# Fitting a minibinder to a Streptomyces oxidase-family protein

A tryptophan with lysine and arginine neighbours marked one end of the site on the target, a pyridoxamine 5'-phosphate oxidase N-terminal domain-containing protein from Streptomyces. A 64-residue minibinder met this surface with two helices.

Target sequence: MIPEVVARSPYVSLVTYRGNGTPVATPVWAVAEGAELLVWTRDDSWKVKRLRNDARVTVTPCDVRGRIAEGARTVEGTGRLLEGADGLGRVRKAMARKYGLRFRLMDSVGALVRGGKRPHVGISVTL

Starting binder: SKEEMKRATALIEILGKIMVKEAVKNGGKDIPFTEESEKAFIDSFITTYYYLLIKEDEDDEEDQ

Co-folded model of the target and the binder:
């Protein structure tokens, strides 16, 4: 189950791991959907490349800059990519539900910067 | 990339203003939207875009 404090947070720090085991933390938007935490990010990002090699992740509530408050809850889990039209469609629907206009603007800007092709992918985190 | 962030910033400034005006017109007639609050709102989008979608590329370019 996704802890409520994680599900309600506007941003979470998603840790993925380099091949040598080094953790790398990045702030992301996240939406709880059942027992999964859905993340929307760039399909060419390093976190996606790292996730392809190592599915381990941690998730901790944070601010937009990735700063974590003292005592914040960290949960461990496994991430898998949600690719293709169906996978991205699911994530975009969830993001629009939680973030509304903010998501629509960021999604459109990303597509326009890349000539109309959306450069995004979903990640499903199971804790 | 730096060039991607420049393009995104320009688009957010243009599209963000349009979207804010449409949202105020359609949803909030009693909400005053000053030039100062519009700029703060747009700057917030630029910050969010940078940290969520761009910054990682700049910090991790060494990964293969």
């Amino acid at each position: 189950m996704i802890p409520e404090v994680v599900a309600r947070s506007p941003y979470v720090s998603l840790v993925t791991y380099r091949g040598n085991g080094t953790p790398v933390a990045t702030p992301v938007w996240a939406v709880a959907e059942g027992a999964e935490l859905l993340v929307w990010t760039r399909d060419d990002s390093w976190k996606v490349k790292r996730l392809r090699n190592d599915a381990r992740v941690t998730v901790t509530p944070c601010d937009v800059r990735g700063r974590i408050a003292e005592g914040a809850r960290t949960v461990e889990g496994t991430g898998r990519l949600l690719e293709g039209a169906d996978g991205l469609g699911r994530v975009r629907k969830a993001m629009a539900r939680k973030y509304g206009l903010r998501f629509r603007l960021m999604d459109s800007v990303g597509a326009l910067v890349r000539g109309g092709k959306r450069p995004h992918v979903g990640i499903s985190v199971t804790l | 990339s730096k060039e991607e962030m420049k393009r995104a910033t320009a688009l957010i400034e243009i599209l963000g203003k349009i979207m804010v005006k449409e949202a105020v017109k359609n949803g909030g007639k009693d909400i005053p939207f000053t030039e100062e609050s519009e700029k703060a709102f747009i700057d917030s989008f630029i910050t969010t875009y940078y940290y969520l979608l761009i910054k990682e590329d700049e910090d991790d370019e060494e990964d293969q």

All structures and outcomes described here were computed, and none was measured by experiment. Each round mutated the running best, initially the starting binder.

## Round 1

Glu4Asp, Leu15Val and Glu61Asp shortened three binder side chains. Glu4 had formed salt bridges with target Arg42 and Arg114 and rested on Val113; the others only grazed the target. The variant was predicted to bind worse. Asp4 lost both bridges, suggesting that the right charge also needed sufficient reach.

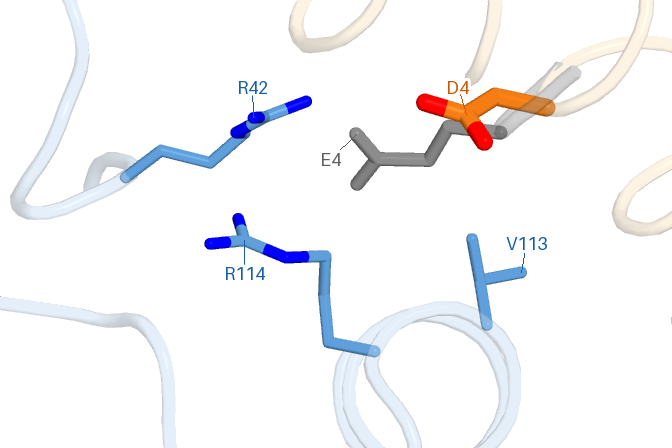
Glu4Asp near target Arg42, Val113 and Arg114, with the old side chain gray, the new one orange and target residues blue. Dashes in these pictures mark polar contacts in a single prediction; some don't hold up in repeat predictions, and the text doesn't count them.

## Round 2

Arg7Ala, Thr47Ile and Leu53Pro came next. On the target, Arg7 had touched Val113, Thr47 had brushed Val64, and Leu53 had covered Trp40, Arg42 and Met106. The modelled hold was far looser than the running best's. No reliable pose emerged, plausibly because proline, lacking a backbone amide hydrogen, disrupted the second helix.

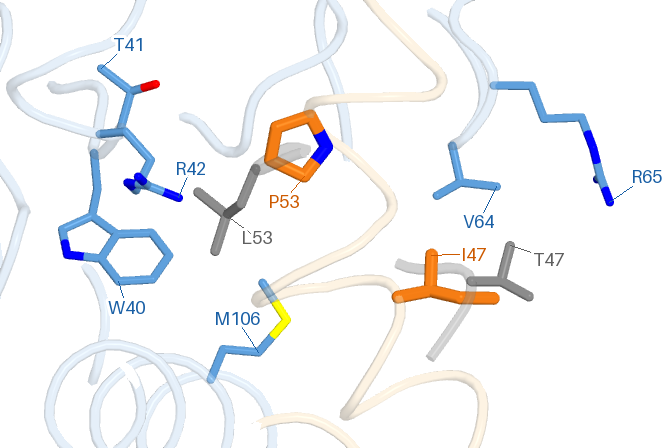
Leu53Pro and Thr47Ile beside target Trp40, Arg42, Val64 and Met106.

## Round 3

Glu4Val replaced the bridging glutamate, while Phe41Tyr and Ile54Leu changed residues skimming target Arg102 and Arg42, respectively. The variant was expected to roughly equal the running best and was not kept. Val4 made no salt bridges, and the contacts did not explain why this cost so little.

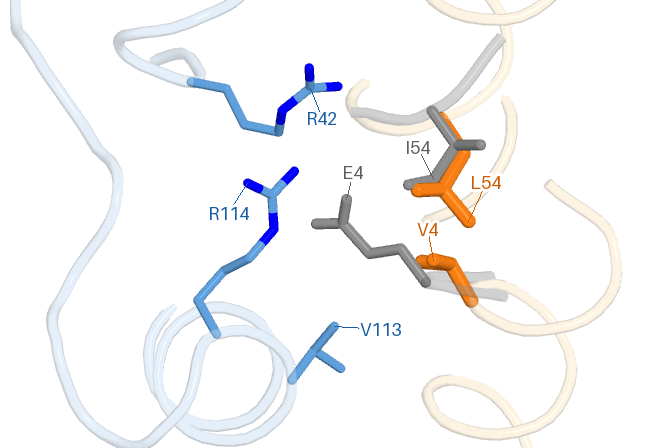
Glu4Val and Ile54Leu with target Arg42, Val113 and Arg114.

## Round 4

Leu52His, Asp57Met and Asp60Pro altered the second helix. Leu52 had nestled among target Tyr11, Pro27, Val28 and Trp29, Asp57 lay near target Asp44, and Asp60 engaged target Arg18, Trp46 and Arg50. Predicted binding went sharply downward. The binder could not be placed with confidence; a polar histidine in a hydrophobic patch or a helix-breaking proline could have been responsible.

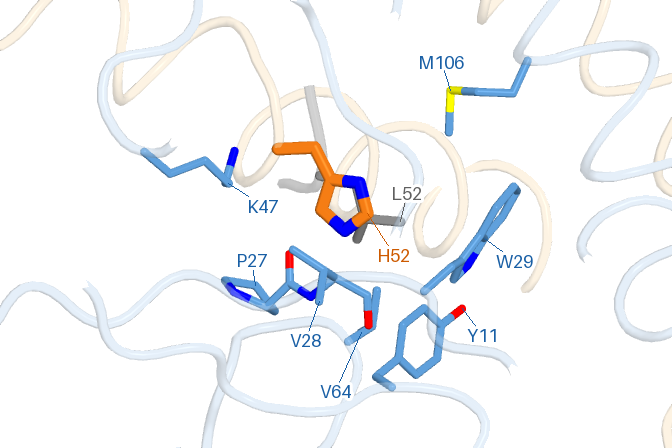
Leu52His among target Tyr11, Pro27, Val28 and Trp29.

## Round 5

Ile12His, Ser44Ala and Phe45Val faced one target helix, where Ile12 had touched Val109, Ser44 had grazed Arg102, and Phe45 had covered Arg102 and Leu105. The variant bound worse in the model. His12 and Ala44 found no steady partner, while Val45 met target Leu105 and Met106. Reduced hydrophobic coverage was a likely cause.

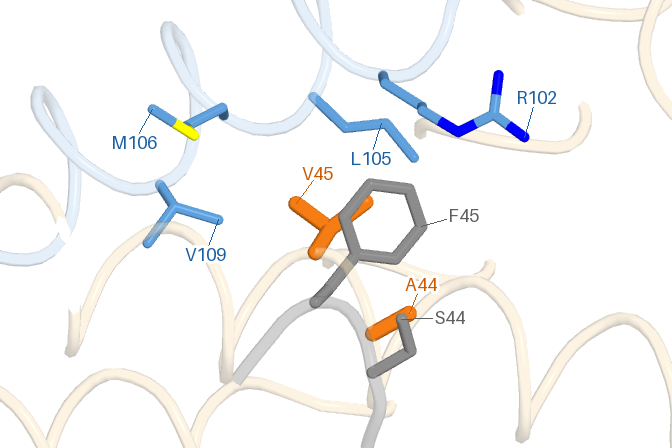
Phe45Val and Ser44Ala facing target Arg102, Leu105, Met106 and Val109.

## Round 6

Leu53Phe alone enlarged the residue lying against target Trp40, Arg42 and Met106. The computed hold was neither firmer nor looser, so leucine stayed. The ring kept those partners and added target Thr41, suggesting spare room with little reward for filling it.

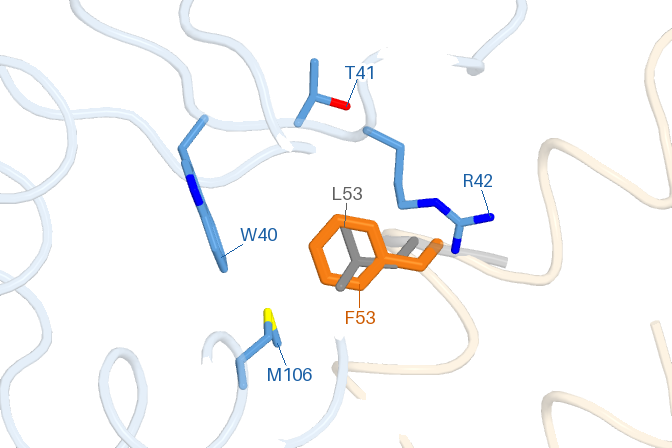
Leu53Phe against target Trp40, Thr41, Arg42 and Met106.

## Round 7

Ile12Tyr, Leu15Phe and Met19Trp put aromatics on the first helix. Ile12 had contacted target Val109, Leu15 had made only glancing contacts, and Met19 had spanned target Leu101, Arg104 and Leu105. The variant was expected to fall far short of the running best. All three rings found partners, but binder Tyr49 left target Val109 and binder Asp60 lost its hydrogen bond to target Trp46. The bulk may have unseated the second helix.

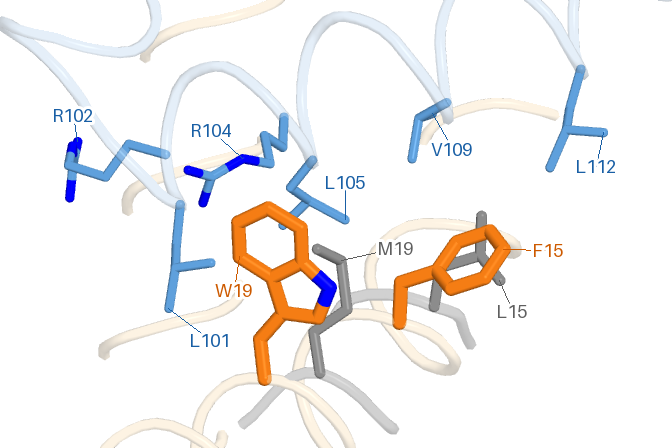
Met19Trp and Leu15Phe along target Leu101, Arg104, Leu105 and Leu112.

## Round 8

Gly28Glu added a side chain at a binder loop position with no lasting target contact. Predicted binding moved upward, making this the running best. Glu28 formed a salt bridge with target Arg104, the likely source of the gain since no other mutation accompanied it.

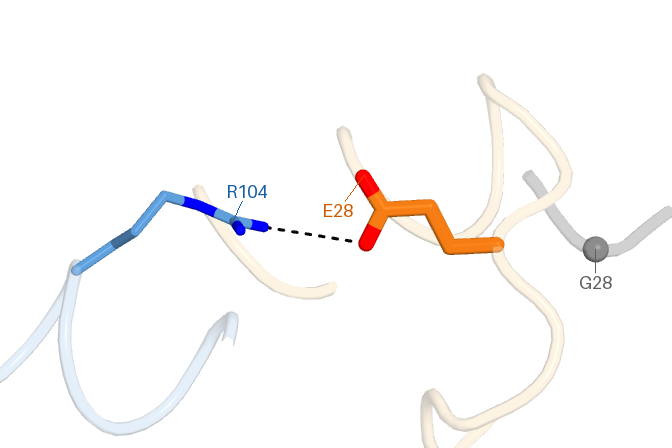
Gly28Glu and target Arg104.

## Round 9

Arg7Trp, Phe41Tyr and Leu52Ile followed. Arg7 had leaned on target Val113, Phe41 on target Leu101 and Arg102, and Leu52 on the patch around target Trp29. The variant was predicted to bind about as well and was set aside. Trp7 and Tyr41 made only faint contact and Ile52 lost Trp29, but new hydrogen bonds to target Arg102 and Tyr11 may have compensated.

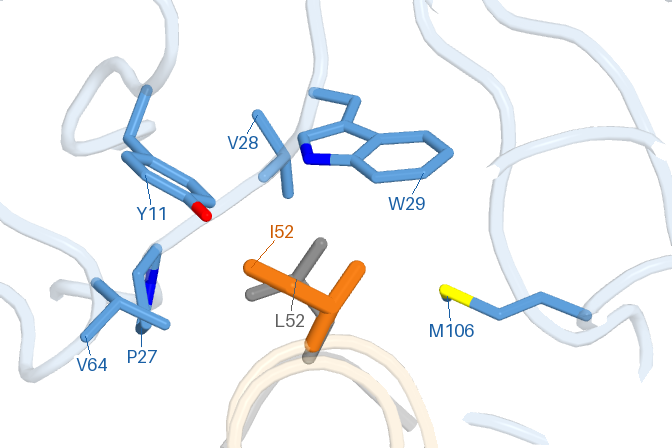
Leu52Ile beside target Tyr11, Pro27, Val28 and Trp29.

## Round 10

Leu53Phe returned, now alongside Glu28, again replacing the leucine against target Trp40, Arg42 and Met106. The modelled hold was essentially unchanged, and the running best stood. Phe53 added target Thr41 and His120 while binder Leu52 slipped off target Pro27 and Val28, perhaps an even trade.

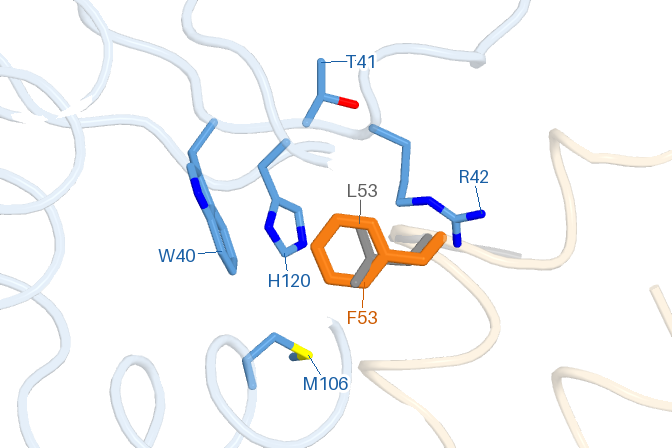
Leu53Phe with target Trp40, Thr41, Arg42, Met106 and His120.

## Round 11

Gly16Tyr replaced a first-helix glycine that had scarcely reached target Leu105. The variant was expected to fall short of the running best. Tyr16 settled against Leu105, and binder Leu15 gained target Ser108, Val109 and Leu112. These added contacts left the decline unexplained.

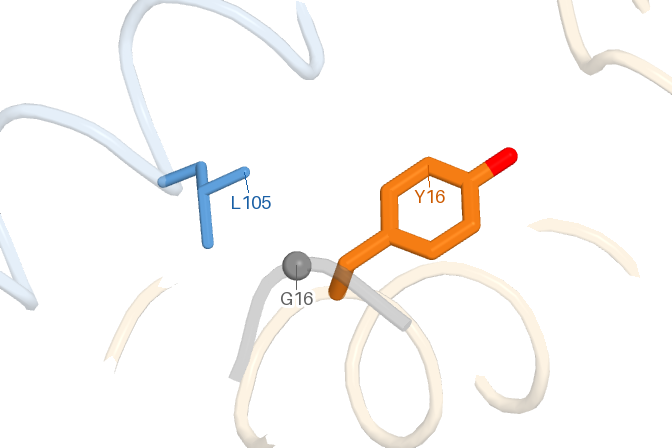
Gly16Tyr next to target Leu105.

## Round 12

Glu4Lys, Ile12Val and Glu28Asp came together. Glu4 had paired with target Arg42 and Arg114, Ile12 had touched target Val109, and Glu28 had paired with target Arg104. The direction of predicted binding was downward. Val12 kept its contact, but Lys4 put positive charge beside Arg42 and Asp28 lost its partner. Repulsion and shorter reach probably outweighed a new bridge from binder Asp57 to Arg42.

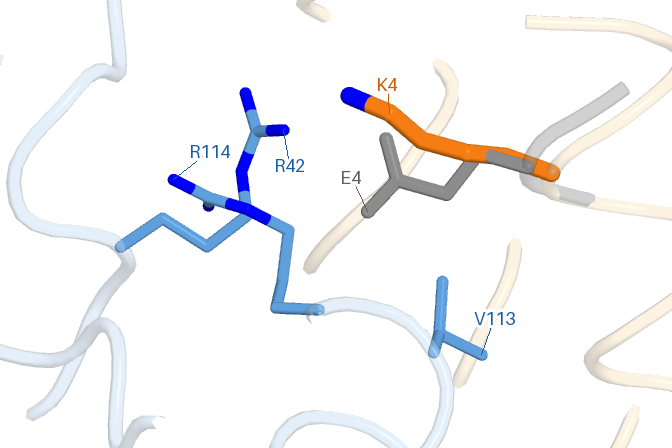
Glu4Lys near target Arg42, Val113 and Arg114.

## Round 13

This round combined Arg7Lys, Phe45Met and Thr47Ile. Arg7 had rested on target Val113 and Phe45 on target Arg102, Leu105 and Met106, while Thr47 had no steady partner. The variant was predicted to bind far better and became the running best. Lys7 only brushed Val113, Met45 kept the ring's partners, and Ile47 reached target Val64. Methionine's flexibility and isoleucine's hydrophobic surface may both have helped, though neither was tested alone.

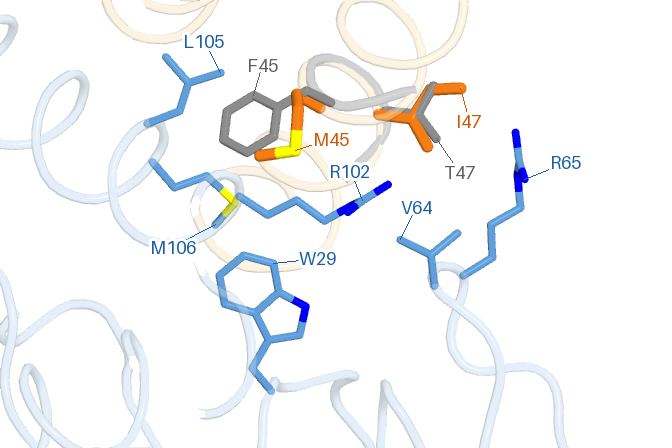
Phe45Met and Thr47Ile with target Val64, Arg102, Leu105 and Met106.

## Round 14

Met45Tyr, Asp60Glu and Asp63Ile came next. Met45 had lain across target Arg102, Leu105 and Met106, Asp60 had hydrogen-bonded to target Trp46, and Asp63 had no stable contact. Judged against the running best, the computed hold was looser. Tyr45 hydrogen-bonded to the target backbone and Glu60 bridged target Arg18 and Arg50, but binder Ile47 left target Val64. The rigid ring may have shifted the helix.

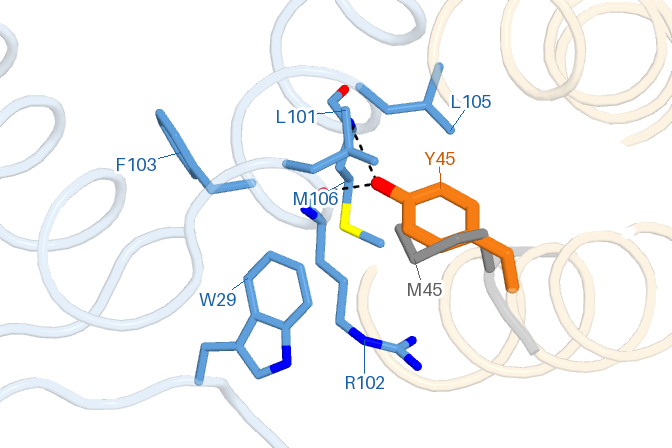
Met45Tyr among target Trp29, Arg102, Leu105 and Met106.

## Round 15

Phe41Tyr, Tyr49Ile and Leu52Val changed the second helix's binding face. Phe41 had touched target Leu101, Arg102 and Leu105, Tyr49 had covered target Met106 and Val109, and Leu52 had filled the patch around target Trp29. The variant was expected to trail the running best by a wide margin. Ile49 kept its partners, but Tyr41 lost Leu105 and Val52 lost target Pro27, Val28 and Trp29. Valine was probably too short for that patch.

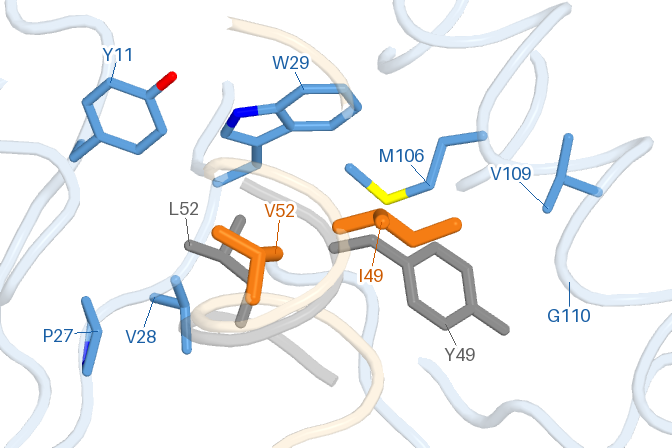
Leu52Val and Tyr49Ile facing target Tyr11, Pro27, Val28, Trp29, Met106 and Val109.

## Round 16

Ile31Val joined Leu53Phe and Asp60Glu. Loop residue Ile31 had touched target Leu101, Leu53 had met target Trp40, Thr41, Arg42 and Met106, and Asp60 had engaged target Trp46. Predicted binding rose, and all three were carried forward. Val31 and Phe53 kept their packing partners, while Glu60 added salt bridges to target Arg18 and Arg50. Those bridges were a plausible cause, although they had also appeared in round 14's less favored variant.

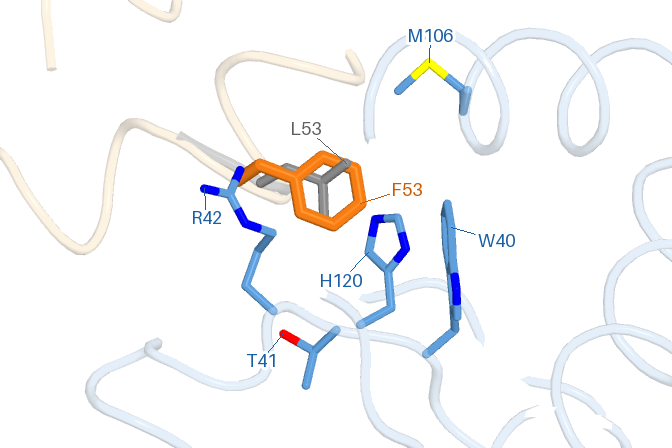
Leu53Phe amid target Trp40, Thr41, Arg42, Met106 and His120.

## Round 17

Ser37Glu changed a second-helix residue with no persistent target contact. The variant was modelled to bind about as well and was not kept. Glu37 also found no partner, which probably explained the lack of effect despite new contacts elsewhere.

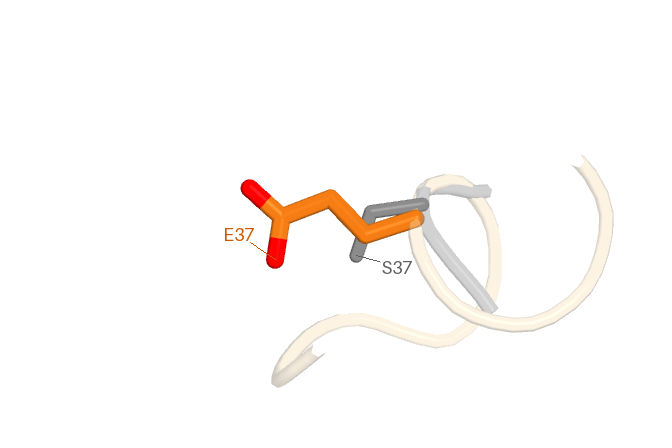
Ser37Glu, with no target residue near enough to draw.

## The resulting design

The overall best came from round 16 and carried Arg7Lys, Gly28Glu, Ile31Val, Phe45Met, Thr47Ile, Leu53Phe and Asp60Glu. It was predicted to bind far better than the starting binder, with a confidently modelled interface.

Final binder: SKEEMKKATALIEILGKIMVKEAVKNGEKDVPFTEESEKAFIDSMIITYYYLFIKEDEDEEEDQ

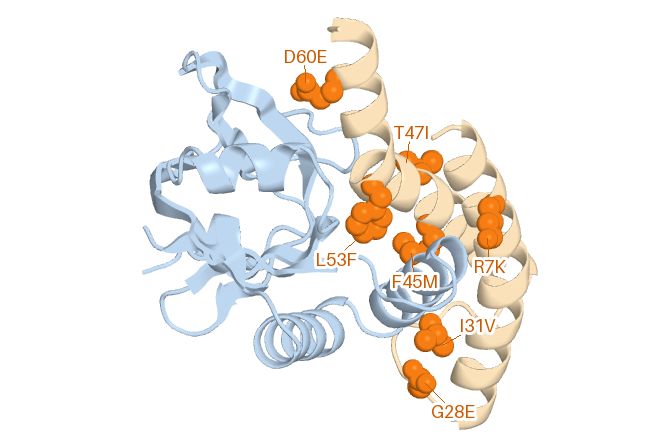
The final complex, with the target pale blue, the binder pale orange and side chains that differ from the start as orange spheres.

## What this target wants from a binder

The predictions favored a hydrophobic core. Binder Leu11, Ile12, Met19, Phe41, Met45 and Tyr49 lined the target stretch from Leu101 to Leu112, and methionine at 45 did best in a combination that included isoleucine at 47, against target Val64. Position 52 suited leucine against target Tyr11, Val28 and Trp29, with isoleucine apparently tolerated, while 53 accepted leucine or phenylalanine.

Around that core, the predictions favored glutamates that reached the target's basic residues: Glu28 to Arg104, Glu56 (never varied) to Lys47 and Arg50, and Glu60 to Arg18 and Arg50 beside Trp46. Glu4 bridged target Arg42 and Arg114, though one variant managed as well with valine.

The models argued against second-helix prolines, histidine at 12 or 52, valine at 45 or 52, tyrosine at 45, added aromatic bulk between 12 and 19, aspartate at 4 or 28, and lysine at 4. Most of these warnings came from combined mutations, so individual blame remained an inference.